Client: My target is a TlpA family protein disulfide reductase from Sphingobacteriaceae, possibly a single domain of it: MELSAQNLHSYKLITTKNDTLSRANLEEKIVLLNFWFIGCYPCMKEIPELNKIALSYKDRIMFIAISKDNSKEQINYFIKKFPFLFTQVLPNEELSKSLEITLYPTNILFNKDGKVVFKAEGYTENNLDSLKREIEKLIK

My starting binder is a nanobody: EVQLVESGGGVVQPGGSLRLSCVASRIISVRGAMAWYRQTPGNQRDWLATILRDDSTLYADSVKGRFTVSRDNAKNTVYLQMNSLRPEDTALYYCRDEQHGYWGQGTLVTVSS

Where does it sit?

Consultant: On the target's loop residues around Gly39 and Asp69, and a helical surface including Gln74, Tyr77 and Phe78. Every structure and outcome here is computed, with no measured affinity behind it. Numbering runs sequentially along each chain, not by an antibody scheme. Each round compares a binder substitution with the incumbent, the best design so far.

Client: Binder Gln99, in CDR3, grazes target Phe37 and Gly39. Does Gln99Ser make a better binder?

Consultant: No, they are predicted to be on par, so glutamine stays. Serine hydrogen-bonds to the target's Gly39 backbone, without evident benefit.

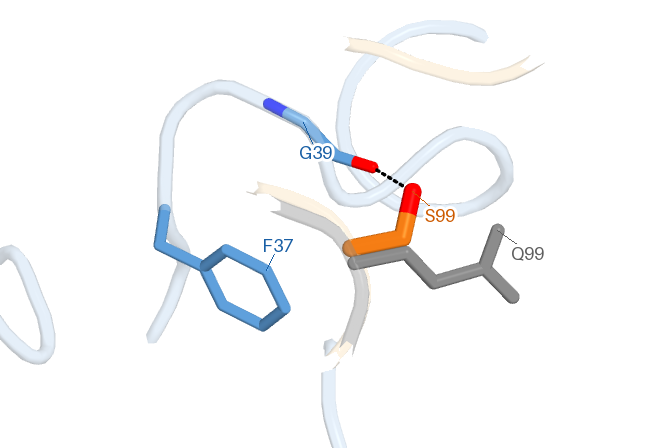
Gln99Ser, with the old side chain gray, the new one orange, and target Phe37 and Gly39 blue. Dashes in these pictures mark polar contacts in a single prediction; the text goes by what most predictions agree on, which may be fewer bonds.

Client: Binder Arg96, in CDR3, forms a salt bridge with target Asp69. Arg96Asn: keep, cut, or indifferent?

Consultant: Cut; predicted binding worsens sharply, and no reliable pose emerges. Short, neutral asparagine cannot replace the salt bridge, which probably explains the loss.

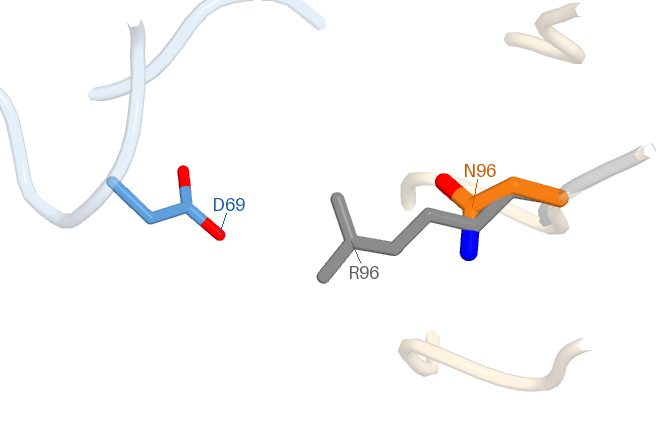
Arg96Asn overlaid on the incumbent's pose, with target Asp69.

Client: Binder Leu52, in CDR2, rests against target Met44 and Phe82. Does Leu52Ile retain, exceed, or fall short of the incumbent's binding?

Consultant: It falls far short in the prediction, leaving its placement uncertain. Isoleucine is also hydrophobic but branches nearer the backbone, so shape seems to matter here.

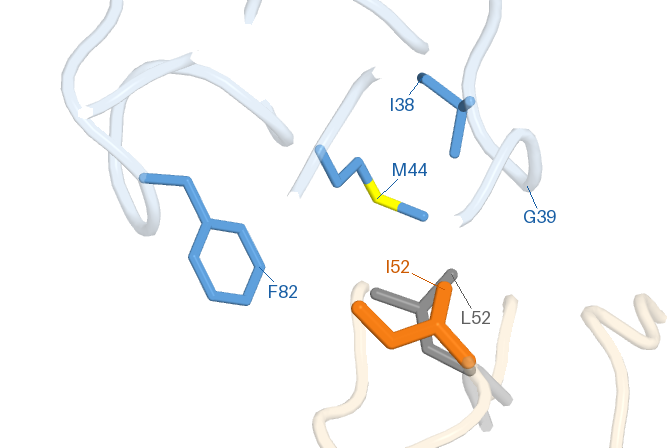
Leu52Ile, with target Ile38, Gly39, Met44 and Phe82.

Client: Binder Glu98, in CDR3, brushes target Phe37, Ile38 and Gln74. Is Glu98Thr deleterious, neutral or advantageous?

Consultant: Strongly deleterious to predicted binding, with no dependable pose. Such light contacts don't explain that; perhaps glutamate supports the loop's conformation.

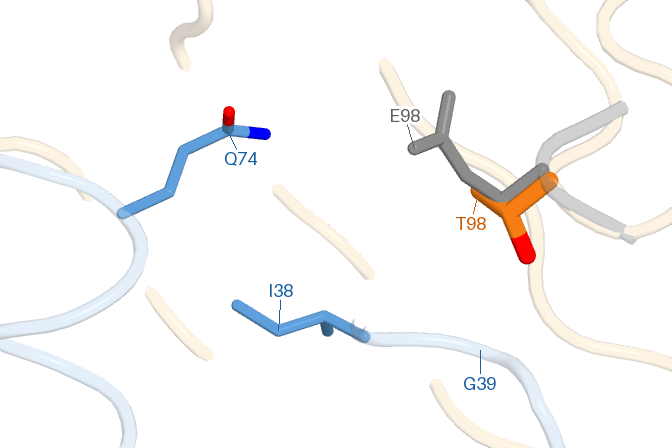
Glu98Thr overlaid on the incumbent's pose, with target Ile38, Gly39 and Gln74.

Client: Binder His100, in CDR3, has no lasting target contact. True or false: His100Asn changes how well it is expected to bind.

Consultant: False; it is predicted to bind just as well, and histidine stays. Asparagine makes no stable contact either, although binder Gln99 gains a hydrogen bond to the target's Tyr41 backbone.

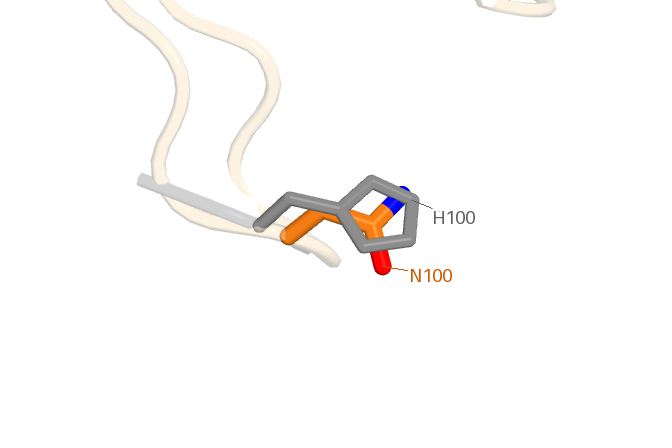
His100Asn, with no target residue near enough to draw.

Client: Binder Leu58, in CDR2, lies against target Tyr77, Phe78 and Lys81. Is the Leu58Glu version a better binder?

Consultant: No, it is predicted to be much poorer and cannot be placed reliably. Burying a charge against aromatic rings probably costs more than the nearby lysine could repay.

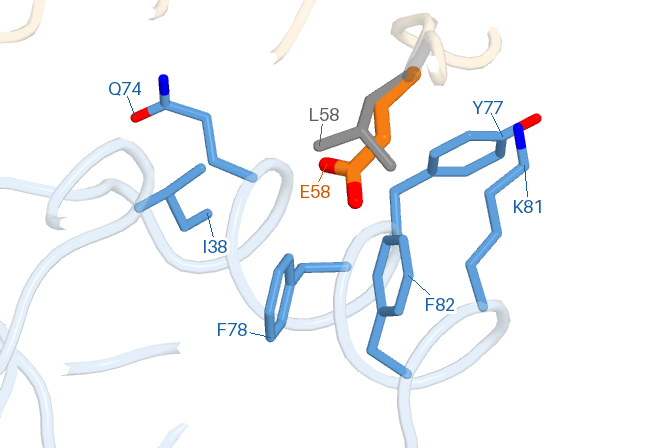
Leu58Glu overlaid on the incumbent's pose, with target Ile38, Gln74, Tyr77, Phe78, Lys81 and Phe82.

Client: Back to binder Arg96, which pairs with target Asp69. What is your call on Arg96Tyr?

Consultant: Cut; computed binding drops steeply, and the pose is uncertain. Bulky tyrosine fares like small asparagine, suggesting that the position needs arginine's positive charge and reach.

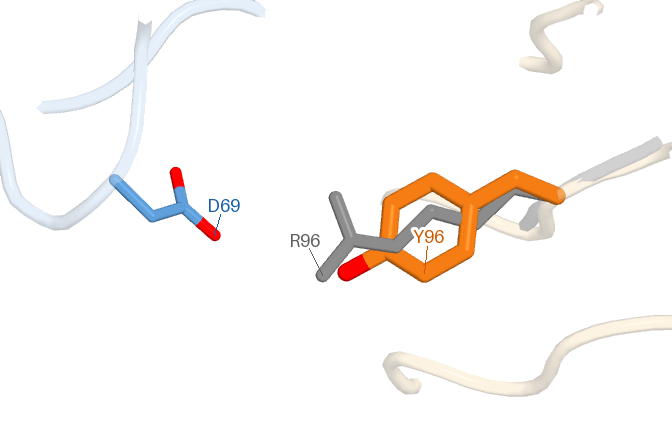
Arg96Tyr overlaid on the incumbent's pose, with target Asp69.

Client: Binder Leu58 still meets target Tyr77, Phe78 and Lys81. How does Leu58Tyr measure up to the incumbent?

Consultant: Its predicted binding falls far short, with no trustworthy pose. A broad, rigid ring may not fit here, even among aromatic neighbours.

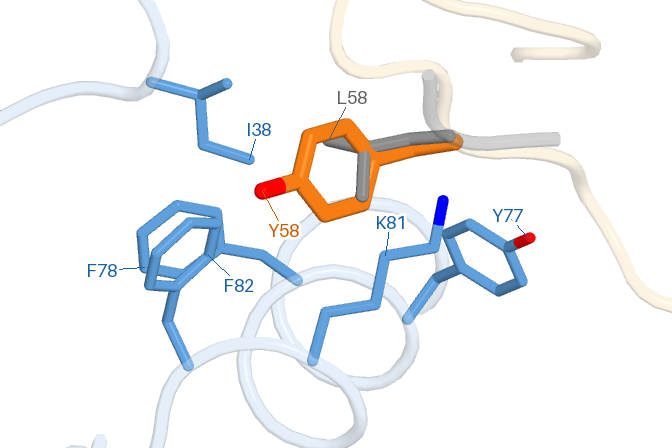
Leu58Tyr, with target Ile38, Tyr77, Phe78, Lys81 and Phe82.

Client: Binder Arg31, in CDR1, makes no consistent target contact. Does Arg31Ser harm binding, help it, or neither?

Consultant: It is predicted to help, and this becomes the incumbent. Serine has no stable partner either, so contacts don't explain the gain. An indirect effect on the loop is possible.

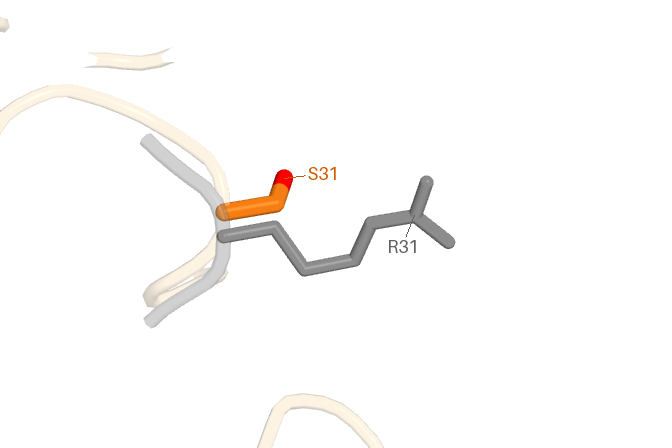
Arg31Ser, with no target residue near enough to draw.

Client: Binder Ala33, in CDR1, sits against target Gly39. True or false: Ala33Ser binds as well as the new incumbent.

Consultant: False; it is predicted to bind far less well, with no settled pose. A methyl group can nestle against glycine, whereas an added hydroxyl may crowd the spot or be buried without a partner.

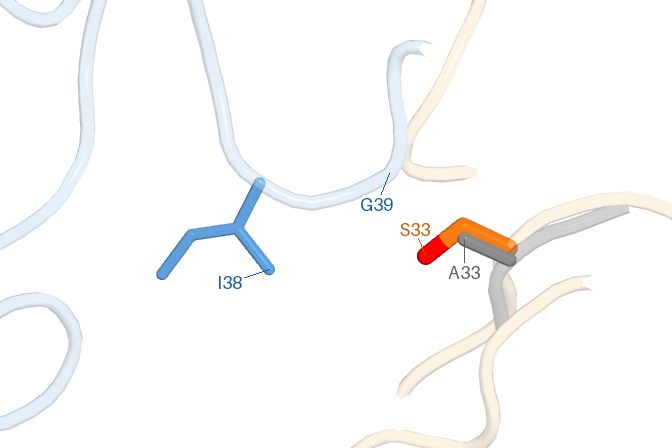
Ala33Ser, with target Ile38 and Gly39.

Client: Binder Gly101, in CDR3, has no regular contact with the target. Does Gly101Lys make a better binder?

Consultant: Yes, it is the better binder by prediction, and joins Arg31Ser in the incumbent. Lysine lies against target Phe37 and Asp69, forming a salt bridge with the latter. Its hydrocarbon stem likely suits the ring while its charged tip complements the acid.

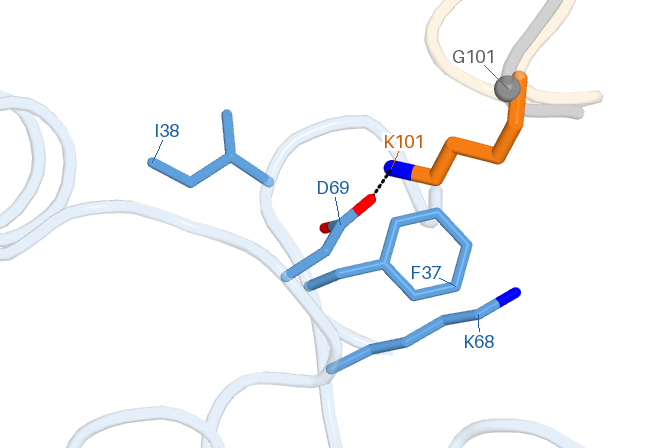
Gly101Lys, with target Phe37, Ile38, Lys68 and Asp69.

Client: Binder Gln99 only skims target Phe37 and Gly39. Gln99Asn: keep, cut, or indifferent?

Consultant: Indifferent; predicted binding is flat, so glutamine remains. Like serine, asparagine hydrogen-bonds to the target's Gly39 backbone. That bond may merely replace one with water.

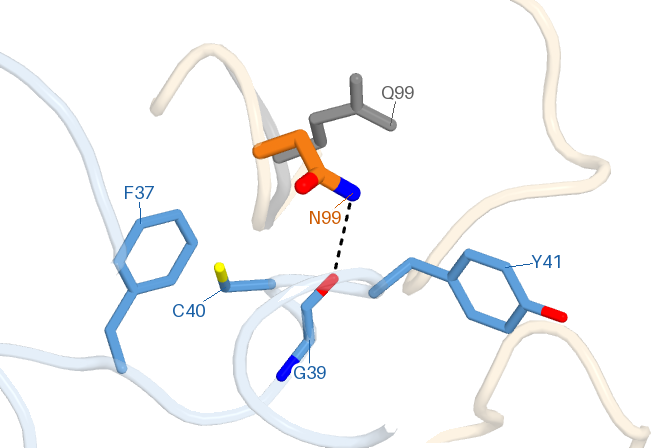
Gln99Asn, with target Phe37, Gly39, Cys40 and Tyr41.

Client: In this incumbent, binder Leu58 contacts target Phe78 and Lys81. Does Leu58Met retain, exceed, or fall short of its binding?

Consultant: It exceeds it in the prediction and is carried forward. Methionine reaches target Ile38, Gln74, Tyr77 and Phe78, probably because a flexible, nonpolar chain follows this surface better than leucine, glutamate or tyrosine.

There are trade-offs. Binder Trp47 loses contact with target Tyr77, and binder Leu52 with target Met44. Binder Asp61 gives up a hydrogen bond to target Tyr77 and approaches the target's similarly charged Glu73.

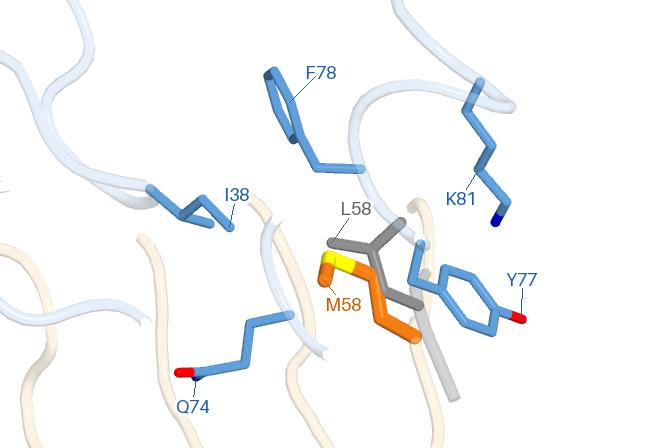
Leu58Met, with target Ile38, Gln74, Tyr77, Phe78 and Lys81.

Client: Binder Glu98 now lies near target Asp69, another negative charge. Is Glu98Pro deleterious, neutral or advantageous?

Consultant: Severely deleterious to modelled binding, leaving no reliable pose. Proline removes the like charge but restricts the backbone. Since threonine also does badly, glutamate may have a structural role that its target contacts don't reveal.

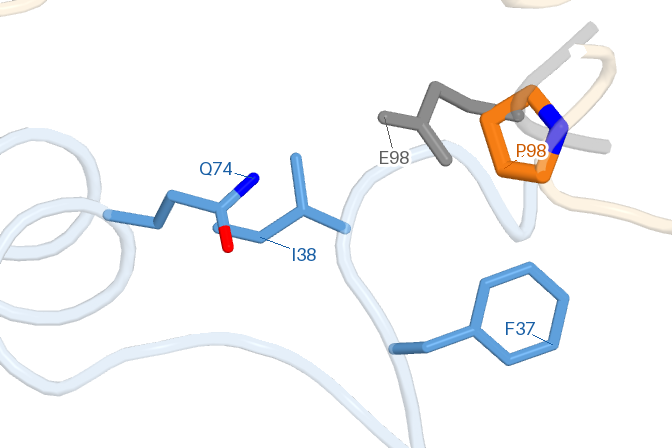
Glu98Pro, with target Phe37, Ile38 and Gln74.

Client: Binder Thr57, in CDR2, hydrogen-bonds through its backbone to target Lys81. True or false: Thr57Arg alters expected binding strength.

Consultant: False; it is predicted to bind just as well, so threonine stays. Arginine only brushes target Tyr77 and Lys81, and the backbone bond is gone, suggesting that bond is dispensable.

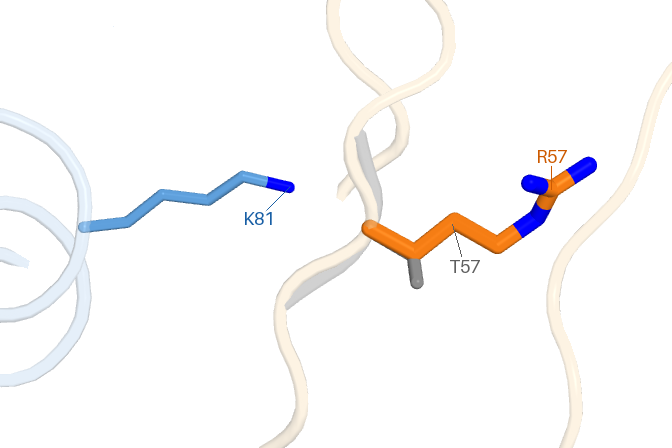
Thr57Arg, with target Lys81.

Client: Binder Thr50, in CDR2, lacks a persistent target contact. Is the Thr50Trp version a better binder?

Consultant: No, it is predicted to be poorer. Tryptophan presses against target Ile38 and Gln74, while binder Met58 loses those same contacts. Binder Trp47 trades target Glu73 for Tyr77, to which binder Asp61 also gains hydrogen bonding. The ring seems to displace methionine packing worth more than these additions.

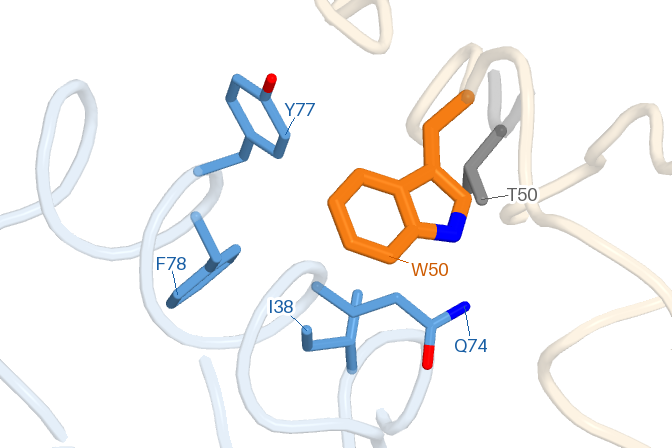
Thr50Trp, with target Ile38, Gln74, Tyr77 and Phe78.

Client: Binder Tyr59, in CDR2, lightly touches target Tyr77. Your call on Tyr59Arg?

Consultant: Indifferent; computed binding is flat, and tyrosine stays. Arginine makes the same glancing contact, so the position appears peripheral.

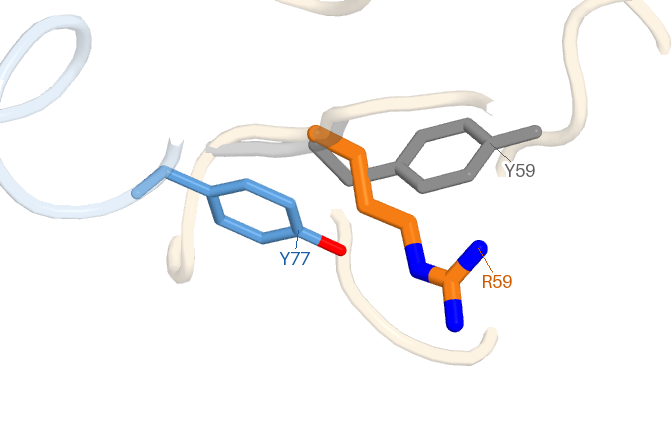
Tyr59Arg, with target Tyr77.

Client: Which design comes out best overall?

Consultant: Arg31Ser/Leu58Met/Gly101Lys, which has a confidently modelled interface and is predicted to bind far better than the start.

Its sequence is: EVQLVESGGGVVQPGGSLRLSCVASRIISVSGAMAWYRQTPGNQRDWLATILRDDSTMYADSVKGRFTVSRDNAKNTVYLQMNSLRPEDTALYYCRDEQHKYWGQGTLVTVSS

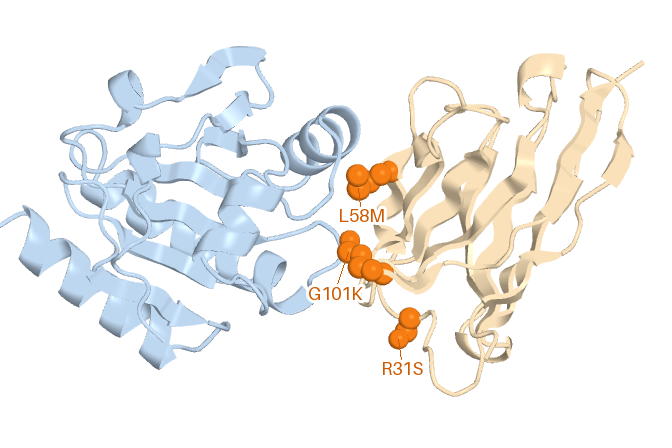
The whole final complex, with the target pale blue, the binder pale orange, and the Arg31Ser/Leu58Met/Gly101Lys side chains as orange spheres.

Client: What does this target want from a binder?

Consultant: The predictions favor long, positive side chains facing target Asp69, supplied by binder Arg96 and Lys101. They also favor nonpolar residues of particular shapes: flexible Met58 against target Ile38, Tyr77 and Phe78, Leu52 against target Phe78 and Phe82, and small Ala33 against target Gly39. Binder Trp47 on target Glu73 and Gln74, and binder Arg53 on target Tyr41, add packing, though no round tests them.

Within the binder, the predictions prefer serine to arginine at 31 and favor retaining Glu98, for reasons the contacts leave open. Positions 57, 59, 99 and 100 tolerate the substitutions tried but gain nothing, even where a hydrogen bond appears.

They argue against removing the charge at binder position 96, placing an acid or aromatic ring at 58, branching near the backbone at 52, adding a hydroxyl at 33, putting threonine or proline at 98, or adding bulk at 50 that competes with Met58.